Side-chain swaps in a minibinder against a DUF6950 domain-containing protein

The target is a DUF6950 domain-containing protein.

Target sequence: MDDLSTFLKAAAGRPFSWAGDGADCLSWLGEWVAVRHGVNPAAQFRSRYATQIAAYRIIAEHGSREALIGAAVAPLGIRRTNAASRGDIALVDAPEGELGAIVTGDFTACIGPGGLRFRRVPILAAWRV

Starting binder sequence: NEETYEEFYDILIVILLNVIKENPGKPLETIIELFEKEVREVAKQISPEKAKLMMEIMEEMIKKMKRAFEKQ

The two are predicted to dock like this:
């Protein structure tokens, strides 16, 4: 059983907030990066911005969720990939909007209204974790 | 192939854990019904060949669950 399997099992039944509009998704991706790299790139934002408005502003300051993720993970040497594979983090185009996700192979593990789901949705960007 | 089997097995374990944790105190039959329902929704997103593999893994997991509870 690999570290992604362990991580996904730990997320099962976890009460993710959907009202966060991706904030909980991005925080969750940071937790996964921390498993692989020892540092959570999202931690730098918690102490500075604690509200939904603050999260929206951070995204806007970077221009996009894609730019925010890229900037956050770059100090760890995490780079974009055009060939997403198991364990990579991704930004996906779901019906409810742009979401953070983790690639499992044929699927992505995404946070949606019903919690953690496995979906086949377009990948907008991916980073090799 | 082996990578596909392992991914699908991992996904199904997570789905099962979700169902169990979201439905505390429910009888085994209810857990199985909810598990099957979610697995079928996931299987709709892939080719018929891969969907068949996923359903086979699901059936094996259900058999193991039933045997474990019958021995208690």

All structures and binding changes described here come from a computer model's predictions, and none has been measured.

The starting design serves as the baseline, and the first mutant swaps binder Ile11 to Tyr. Ile11, in the first helix, packs against the target's Phe107 and Phe118. The result is a far poorer predicted binder. Tyrosine reaches both rings, but the binder shifts on the target, and its Ile13 and Val14 lose contact with target Lys9. The larger side chain probably cannot fit here without displacing the helix.

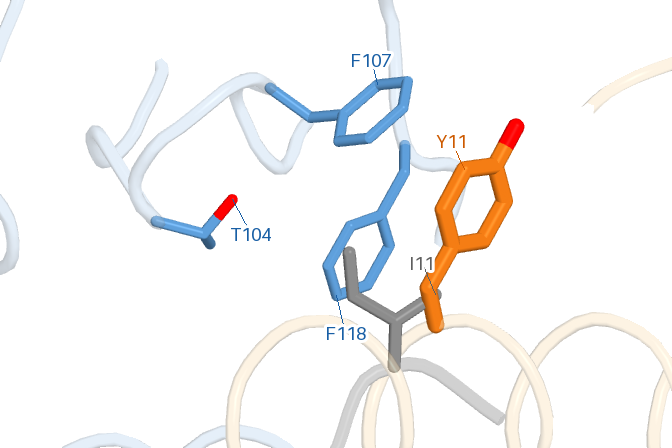
Ile11 to Tyr near Thr104, Phe107 and Phe118, with the old side chain gray, the new one orange and target residues blue. These views use one predicted model apiece and draw its polar contacts as dashes; the text counts only contacts that most of the models share.

The next mutant combines Glu7 to Asn with Asp10 to Tyr, both in the binder's first helix. Glu7 hydrogen bonds to target Thr104 and to the backbone of Gly105, Asp106 and Phe107. Asp10 hydrogen bonds to target Ser5 and forms a salt bridge with Arg86. The calculation strongly disfavors this pair and finds no reliable placement for the binder. Losing both carboxylates plausibly removes important polar anchors, though the two effects cannot be separated.

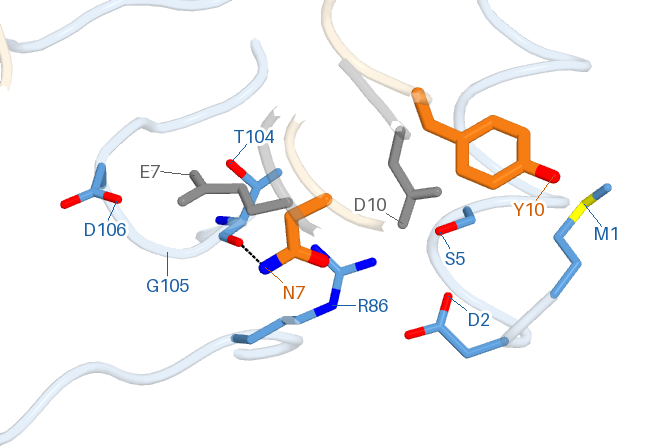
Glu7 to Asn and Asp10 to Tyr, with target Asp2, Ser5, Arg86 and Thr104 to Asp106.

Another mutant pairs Glu7 to Ile with Lys21 to Ile. Glu7 holds the target loop from Thr104 to Phe107, while Lys21, farther along the same helix, hydrogen bonds to the backbone of target Ala12 and rests against Gly13. By the model, this mutant is much less likely to bind. Ile7 only grazes Arg86 and Thr104, and Ile21 keeps just the contact with Gly13. A hydrocarbon side chain cannot hydrogen bond, so either swap could contribute to the loss.

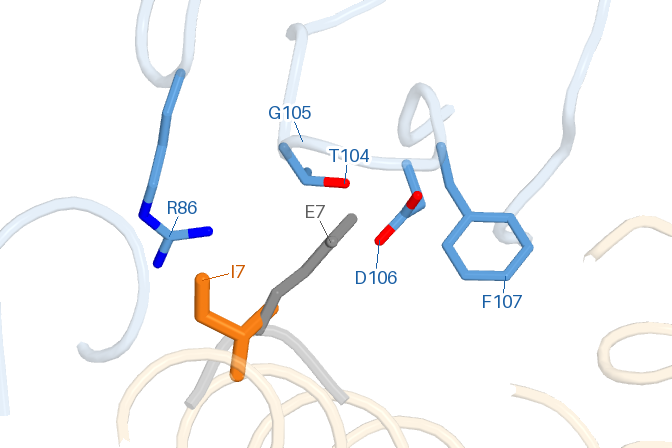
Glu7 to Ile, with target Arg86 and the loop from Thr104 to Phe107.

Glu7 to Asp comes together with Val14 to Thr. Besides the loop bonds of Glu7, this affects the packing of Val14 against target Leu8, Lys9 and Phe118. The combination is predicted to be very damaging. Asp7 keeps the charge but leaves the loop for a salt bridge with Arg86, and Thr14 lies against Leu116 and Phe118. Aspartate may be too short to reach the loop, and threonine brings a hydroxyl into a greasy patch. Either could be responsible.

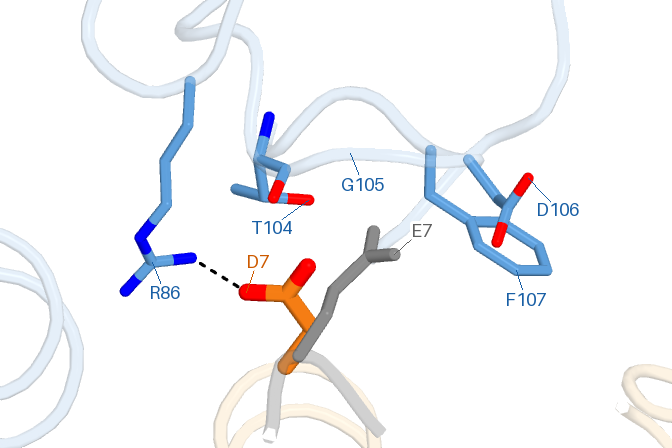
Glu7 to Asp, with target Arg86 and Thr104 to Phe107.

Next come Leu17 to Ile and Val42 to Ile. Leu17, in the binder's first helix, touches target Lys9 and Ala12, and Val42, in the second, touches Phe107. This mutant is a better predicted binder and becomes the baseline, with both swaps carried forward. Ile17 keeps only Ala12, Ile42 stays on Phe107, and binder Val14 moves from Leu8 and Lys9 toward Ala12. The nonpolar surfaces may fit together more closely, but the contacts do not show which swap matters.

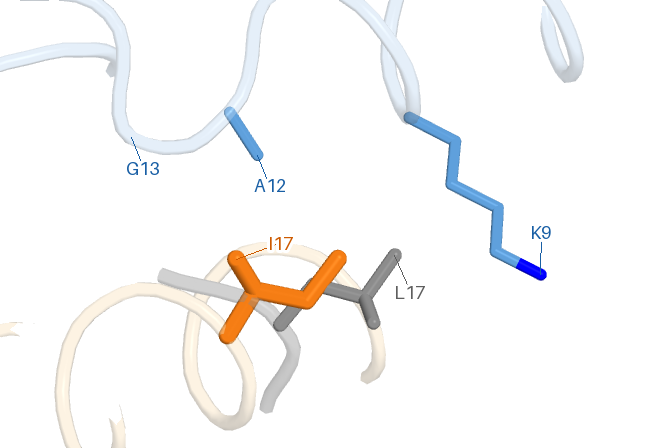
Leu17 to Ile, with target Lys9, Ala12 and Gly13.

Gln45 to Met alters the binder's second helix. In the new baseline, Gln45 hydrogen bonds to target Arg120 through its own backbone. The swap is predicted to be tolerated, with no real change, and is not kept. Met45 preserves that bond, which needs no particular side chain, and adds packing against Phe107. The extra contact apparently counts for little.

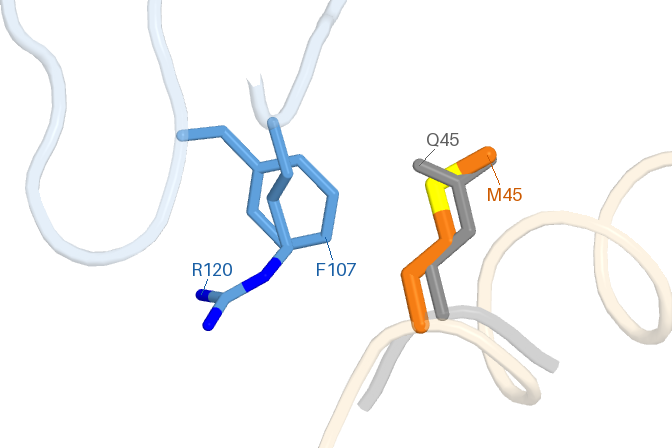
Gln45 to Met, with target Phe107 and Arg120.

Glu7 to Ile now appears alongside Phe8 to Met. Glu7 makes its hydrogen bonds to the target loop, and its neighbor Phe8 packs against target Phe107. The calculation disfavors this mutant. Ile7 lies against Arg86, and Met8 has no consistent partner. Binder Asp10 trades Arg86 for Lys9, and Ile11 loses Phe107. Losing the loop bonds may loosen this end of the helix, although the missing ring at position 8 could also contribute.

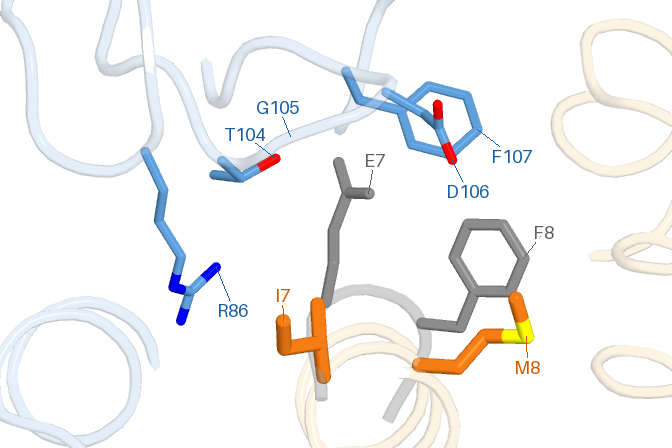
Glu7 to Ile and Phe8 to Met, with target Arg86 and Thr104 to Phe107.

Glu22 to Met changes the far end of the binder's first helix, where Glu22 forms a salt bridge with target Arg117 in the baseline. The mutant is less likely to bind, by the model. Met22 merely brushes Gly13, and the salt bridge is gone. Since this swap is made alone, it suggests that an acid facing Arg117 helps hold the helix in place.

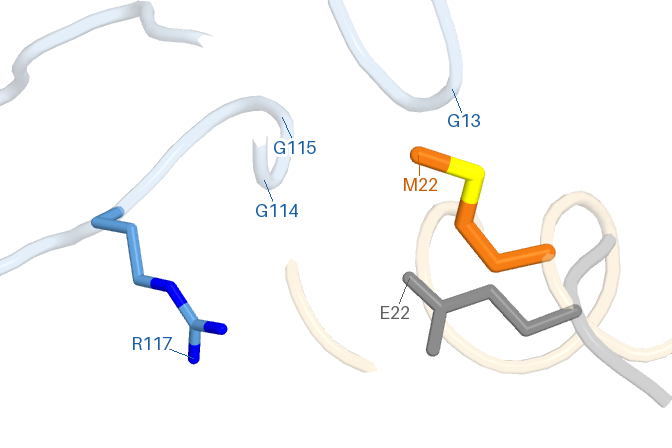
Glu22 to Met, with target Gly13, Gly114, Gly115 and Arg117.

Glu6 to Thr lies near the start of the same helix, where Glu6 sits close to the target's Asp2, another negative charge. This swap is predicted to be advantageous, and it joins Ile17 and Ile42 in the baseline. Thr6 makes only slight contact with Asp2, Ser5 and Arg86, while binder Glu7 gains packing against Phe107 and Asp10 against Leu8. Relief of charge repulsion is the likely reason, so a swap can help while making little contact of its own.

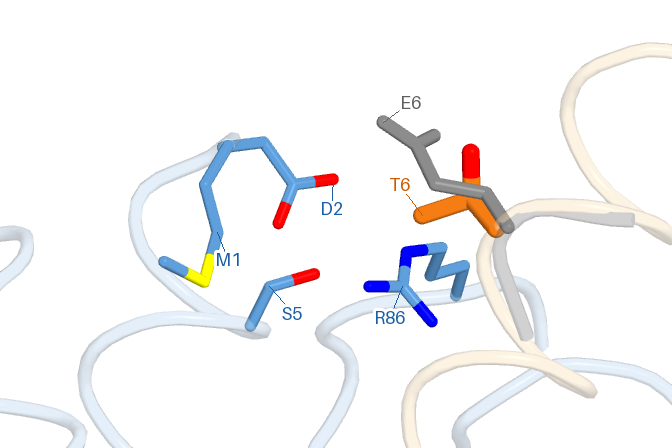
Glu6 to Thr, with target Met1, Asp2, Ser5 and Arg86.

Ile11 to Thr returns to the binder residue that packs against target Phe107 and Phe118. The outcome is a poorer predicted binder. Thr11 keeps Phe118 but loses Phe107, and new contacts with that ring from binder Phe8 and Met54 do not make up the difference. Together with the tyrosine mutant, this suggests that the site needs a nonpolar side chain of about isoleucine's size.

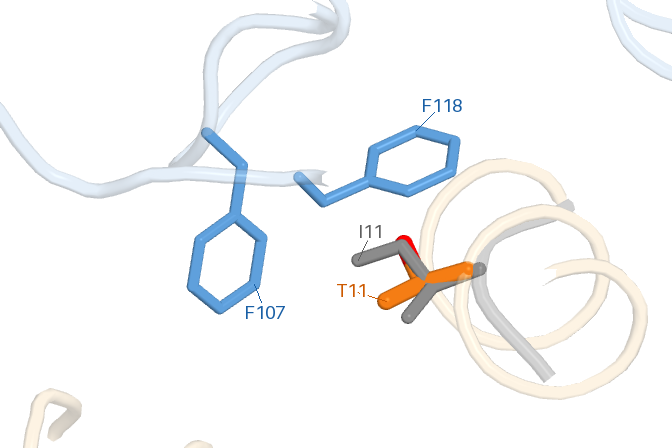
Ile11 to Thr, with target Phe107 and Phe118.

Gln45 to Leu revisits the second-helix residue whose backbone bonds to target Arg120. The calculation rates it about level with the baseline, which stays as it is. Like methionine, leucine retains the backbone bond and adds contact with Phe107. Both results imply that extra nonpolar surface here earns little.

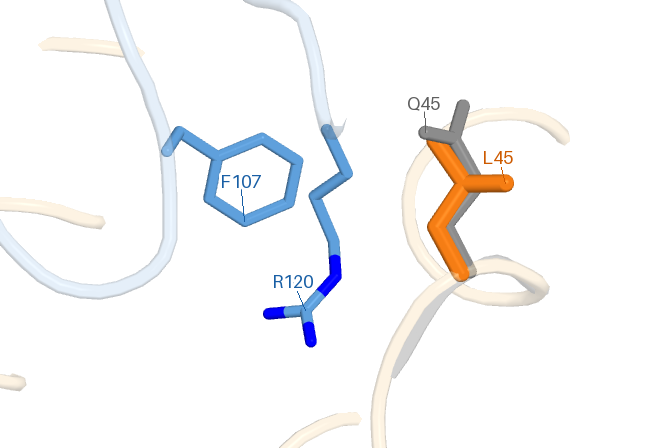
Gln45 to Leu, with target Phe107 and Arg120.

Asp10 to Arg is combined with Asn18 to Glu. Binder Asp10 bonds to target Ser5, packs against Leu8 and pairs with Arg86, while Asn18 hydrogen bonds to the backbone of target Leu116. By the model, binding becomes far less likely, and no dependable arrangement of the complex emerges. Arg10 would put a positive charge beside Arg86, and Glu18 would lack asparagine's ability to donate a hydrogen bond. Both explanations are plausible, and this mutant cannot distinguish them.

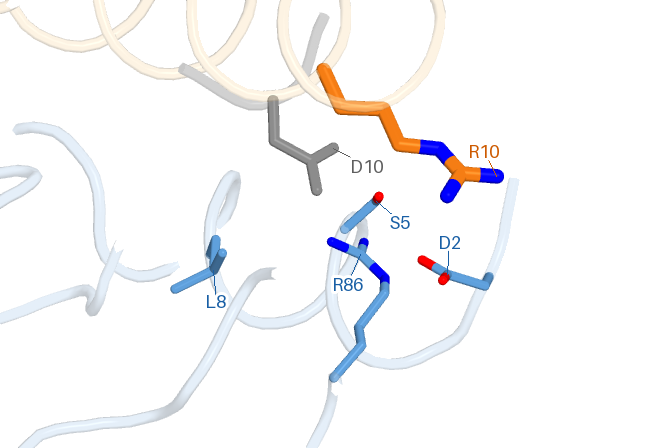
Asp10 to Arg, with target Asp2, Ser5, Leu8 and Arg86.

Asp10 to Trp changes that position alone, replacing the binder's partner for target Ser5, Leu8 and Arg86. The swap is predicted to be severely damaging. Trp10 lies against Met1, Ser5 and Lys9, but the hydrogen bond and salt bridge both disappear, and binder Val14 loses Ala12. Broad packing seems a poor substitute for a small, well-placed acid, which also fits the mutants carrying tyrosine or arginine here.

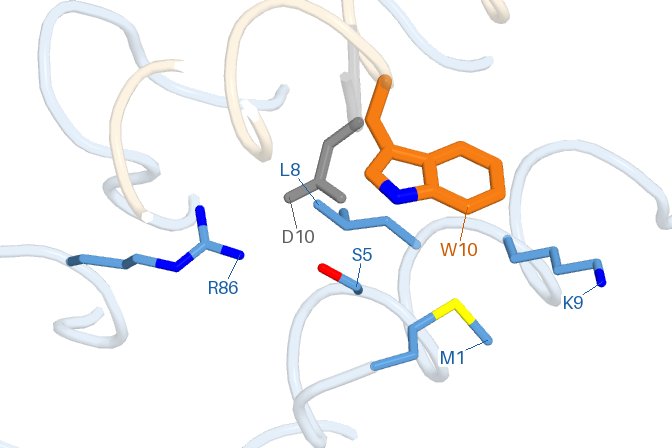
Asp10 to Trp, with target Met1, Ser5, Leu8, Lys9 and Arg86.

Val14 to Leu adds a carbon in the middle of the binder's first helix, where Val14 now packs against target Ala12, Leu116 and Phe118. This mutant is a much poorer predicted binder. Leu14 touches the same residues, so its own contacts do not explain the drop. Nearby, binder Asp10 loses Leu8 and Ile13 loses Lys9, which hints that the longer side chain pushes the helix away from a snug site.

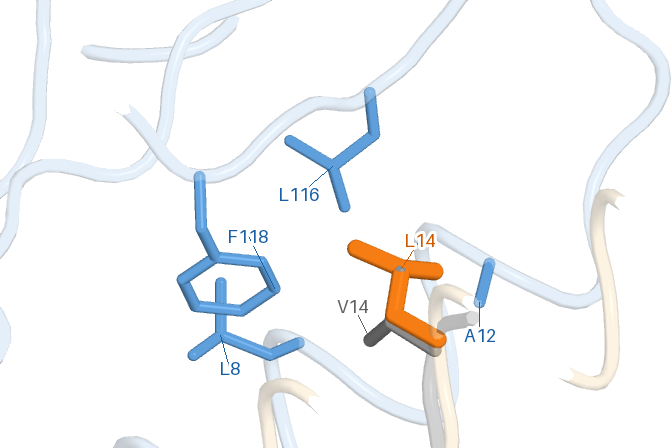
Val14 to Leu, with target Leu8, Ala12, Leu116 and Phe118.

Glu7 to Ser is paired with Ile17 to Arg. Glu7 bonds to the target loop from Thr104 to Phe107, and Ile17 rests on target Ala12. The pair is heavily disfavored by the calculation. Ser7 scarcely reaches Arg86 and Thr104. Arg17 hydrogen bonds to the backbone of Lys9 but gives up Ala12, as does binder Lys21. Serine is probably too short to hold the loop, though the loss of nonpolar packing at position 17 may matter too.

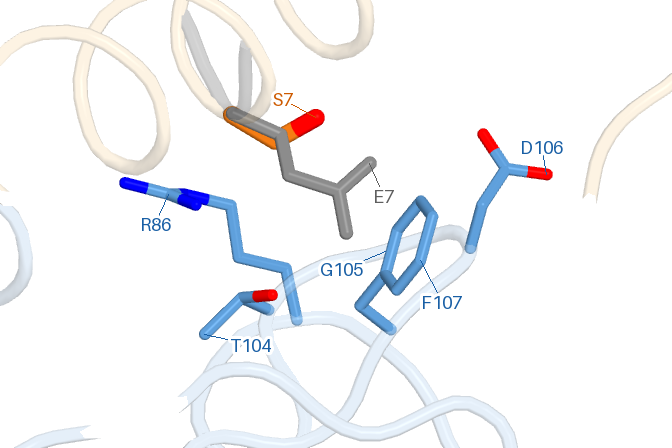
Glu7 to Ser, with target Arg86 and Thr104 to Phe107.

Ile42 to Leu changes the branching of a second-helix residue that packs against target Phe107. Predicted binding is essentially unchanged, and Ile42 stays. Leu42 touches the same ring, which gains contact with binder Phe8 and Met54 and loses its packing with Glu7. This position seems less sensitive to shape than position 14.

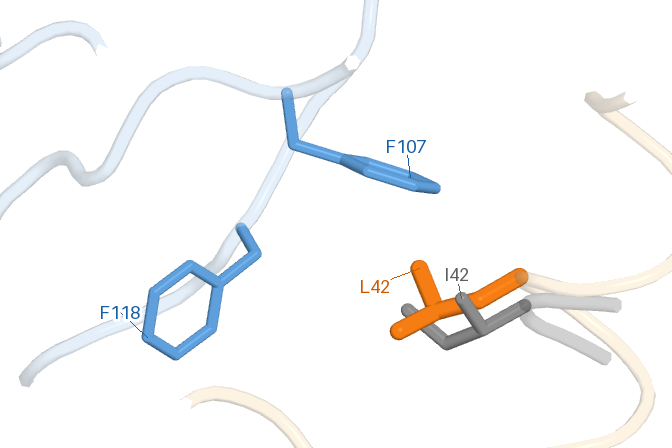
Ile42 to Leu, with target Phe107 and Phe118.

Phe8 to Tyr adds a hydroxyl to a binder ring that, in this baseline, only skims target Asp106 and Phe107. The swap is predicted to be tolerated without a gain, so it is not carried forward. Tyr8 makes a new hydrogen bond to Asp106. At the edge of the interface, such a bond may do little more than replace one with water.

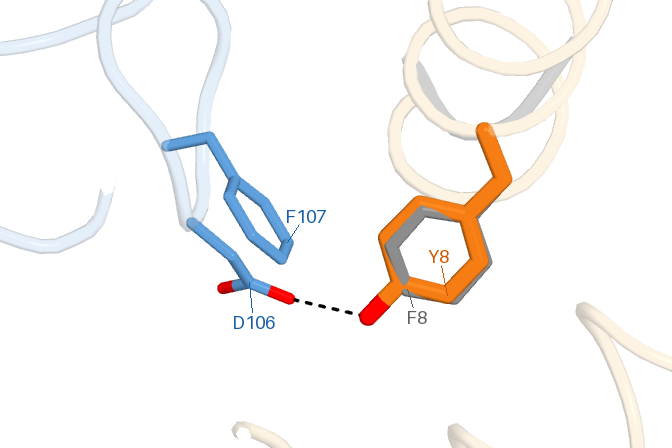
Phe8 to Tyr, with target Asp106 and Phe107.

The best design overall carries Glu6 to Thr, Leu17 to Ile and Val42 to Ile. It is a better predicted binder than the starting design, and its interface is modelled with confidence.

Final binder sequence: NEETYTEFYDILIVILINVIKENPGKPLETIIELFEKEVREIAKQISPEKAKLMMEIMEEMIKKMKRAFEKQ

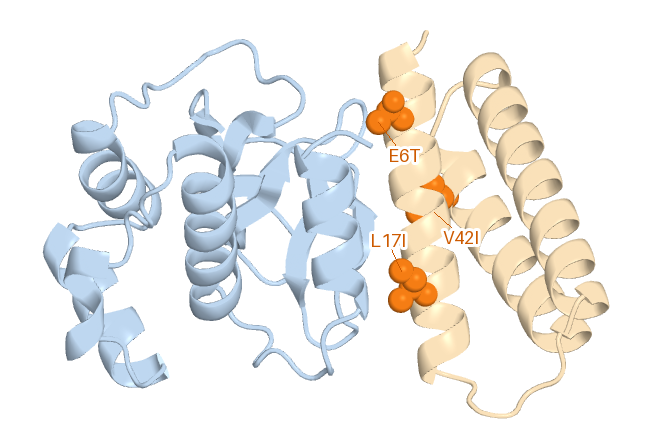
The whole final complex, with the target pale blue, the binder pale orange and the side chains that differ from the start as orange spheres.

The predictions favor a binder whose first helix combines closely fitted nonpolar side chains with well-placed acids. Binder Ile11 covers target Phe107 and Phe118, and Val14 fits against Ala12, Leu116 and Phe118. Among the acids, Asp10 pairs with target Ser5 and Arg86, and Glu22 with Arg117. Glu7 bonds to the loop from Thr104 to Phe107, and every mutant lacking it is disfavored, although each also carries a second swap. Binder Asn18 and Lys21 bond to the target backbone and look worth keeping, with the same caveat.

Around this core, the calculation prefers neutral threonine to glutamate at binder position 6, near target Asp2, and favors isoleucines at 17 and 42 as a pair. It also accepts leucine at 42, methionine or leucine at 45 and tyrosine at 8, without rewarding them. The changes it advises against are added bulk at 11 or 14, a smaller polar residue at 11, and giving up the acids at 7, 10 and 22 or shortening the one at 7.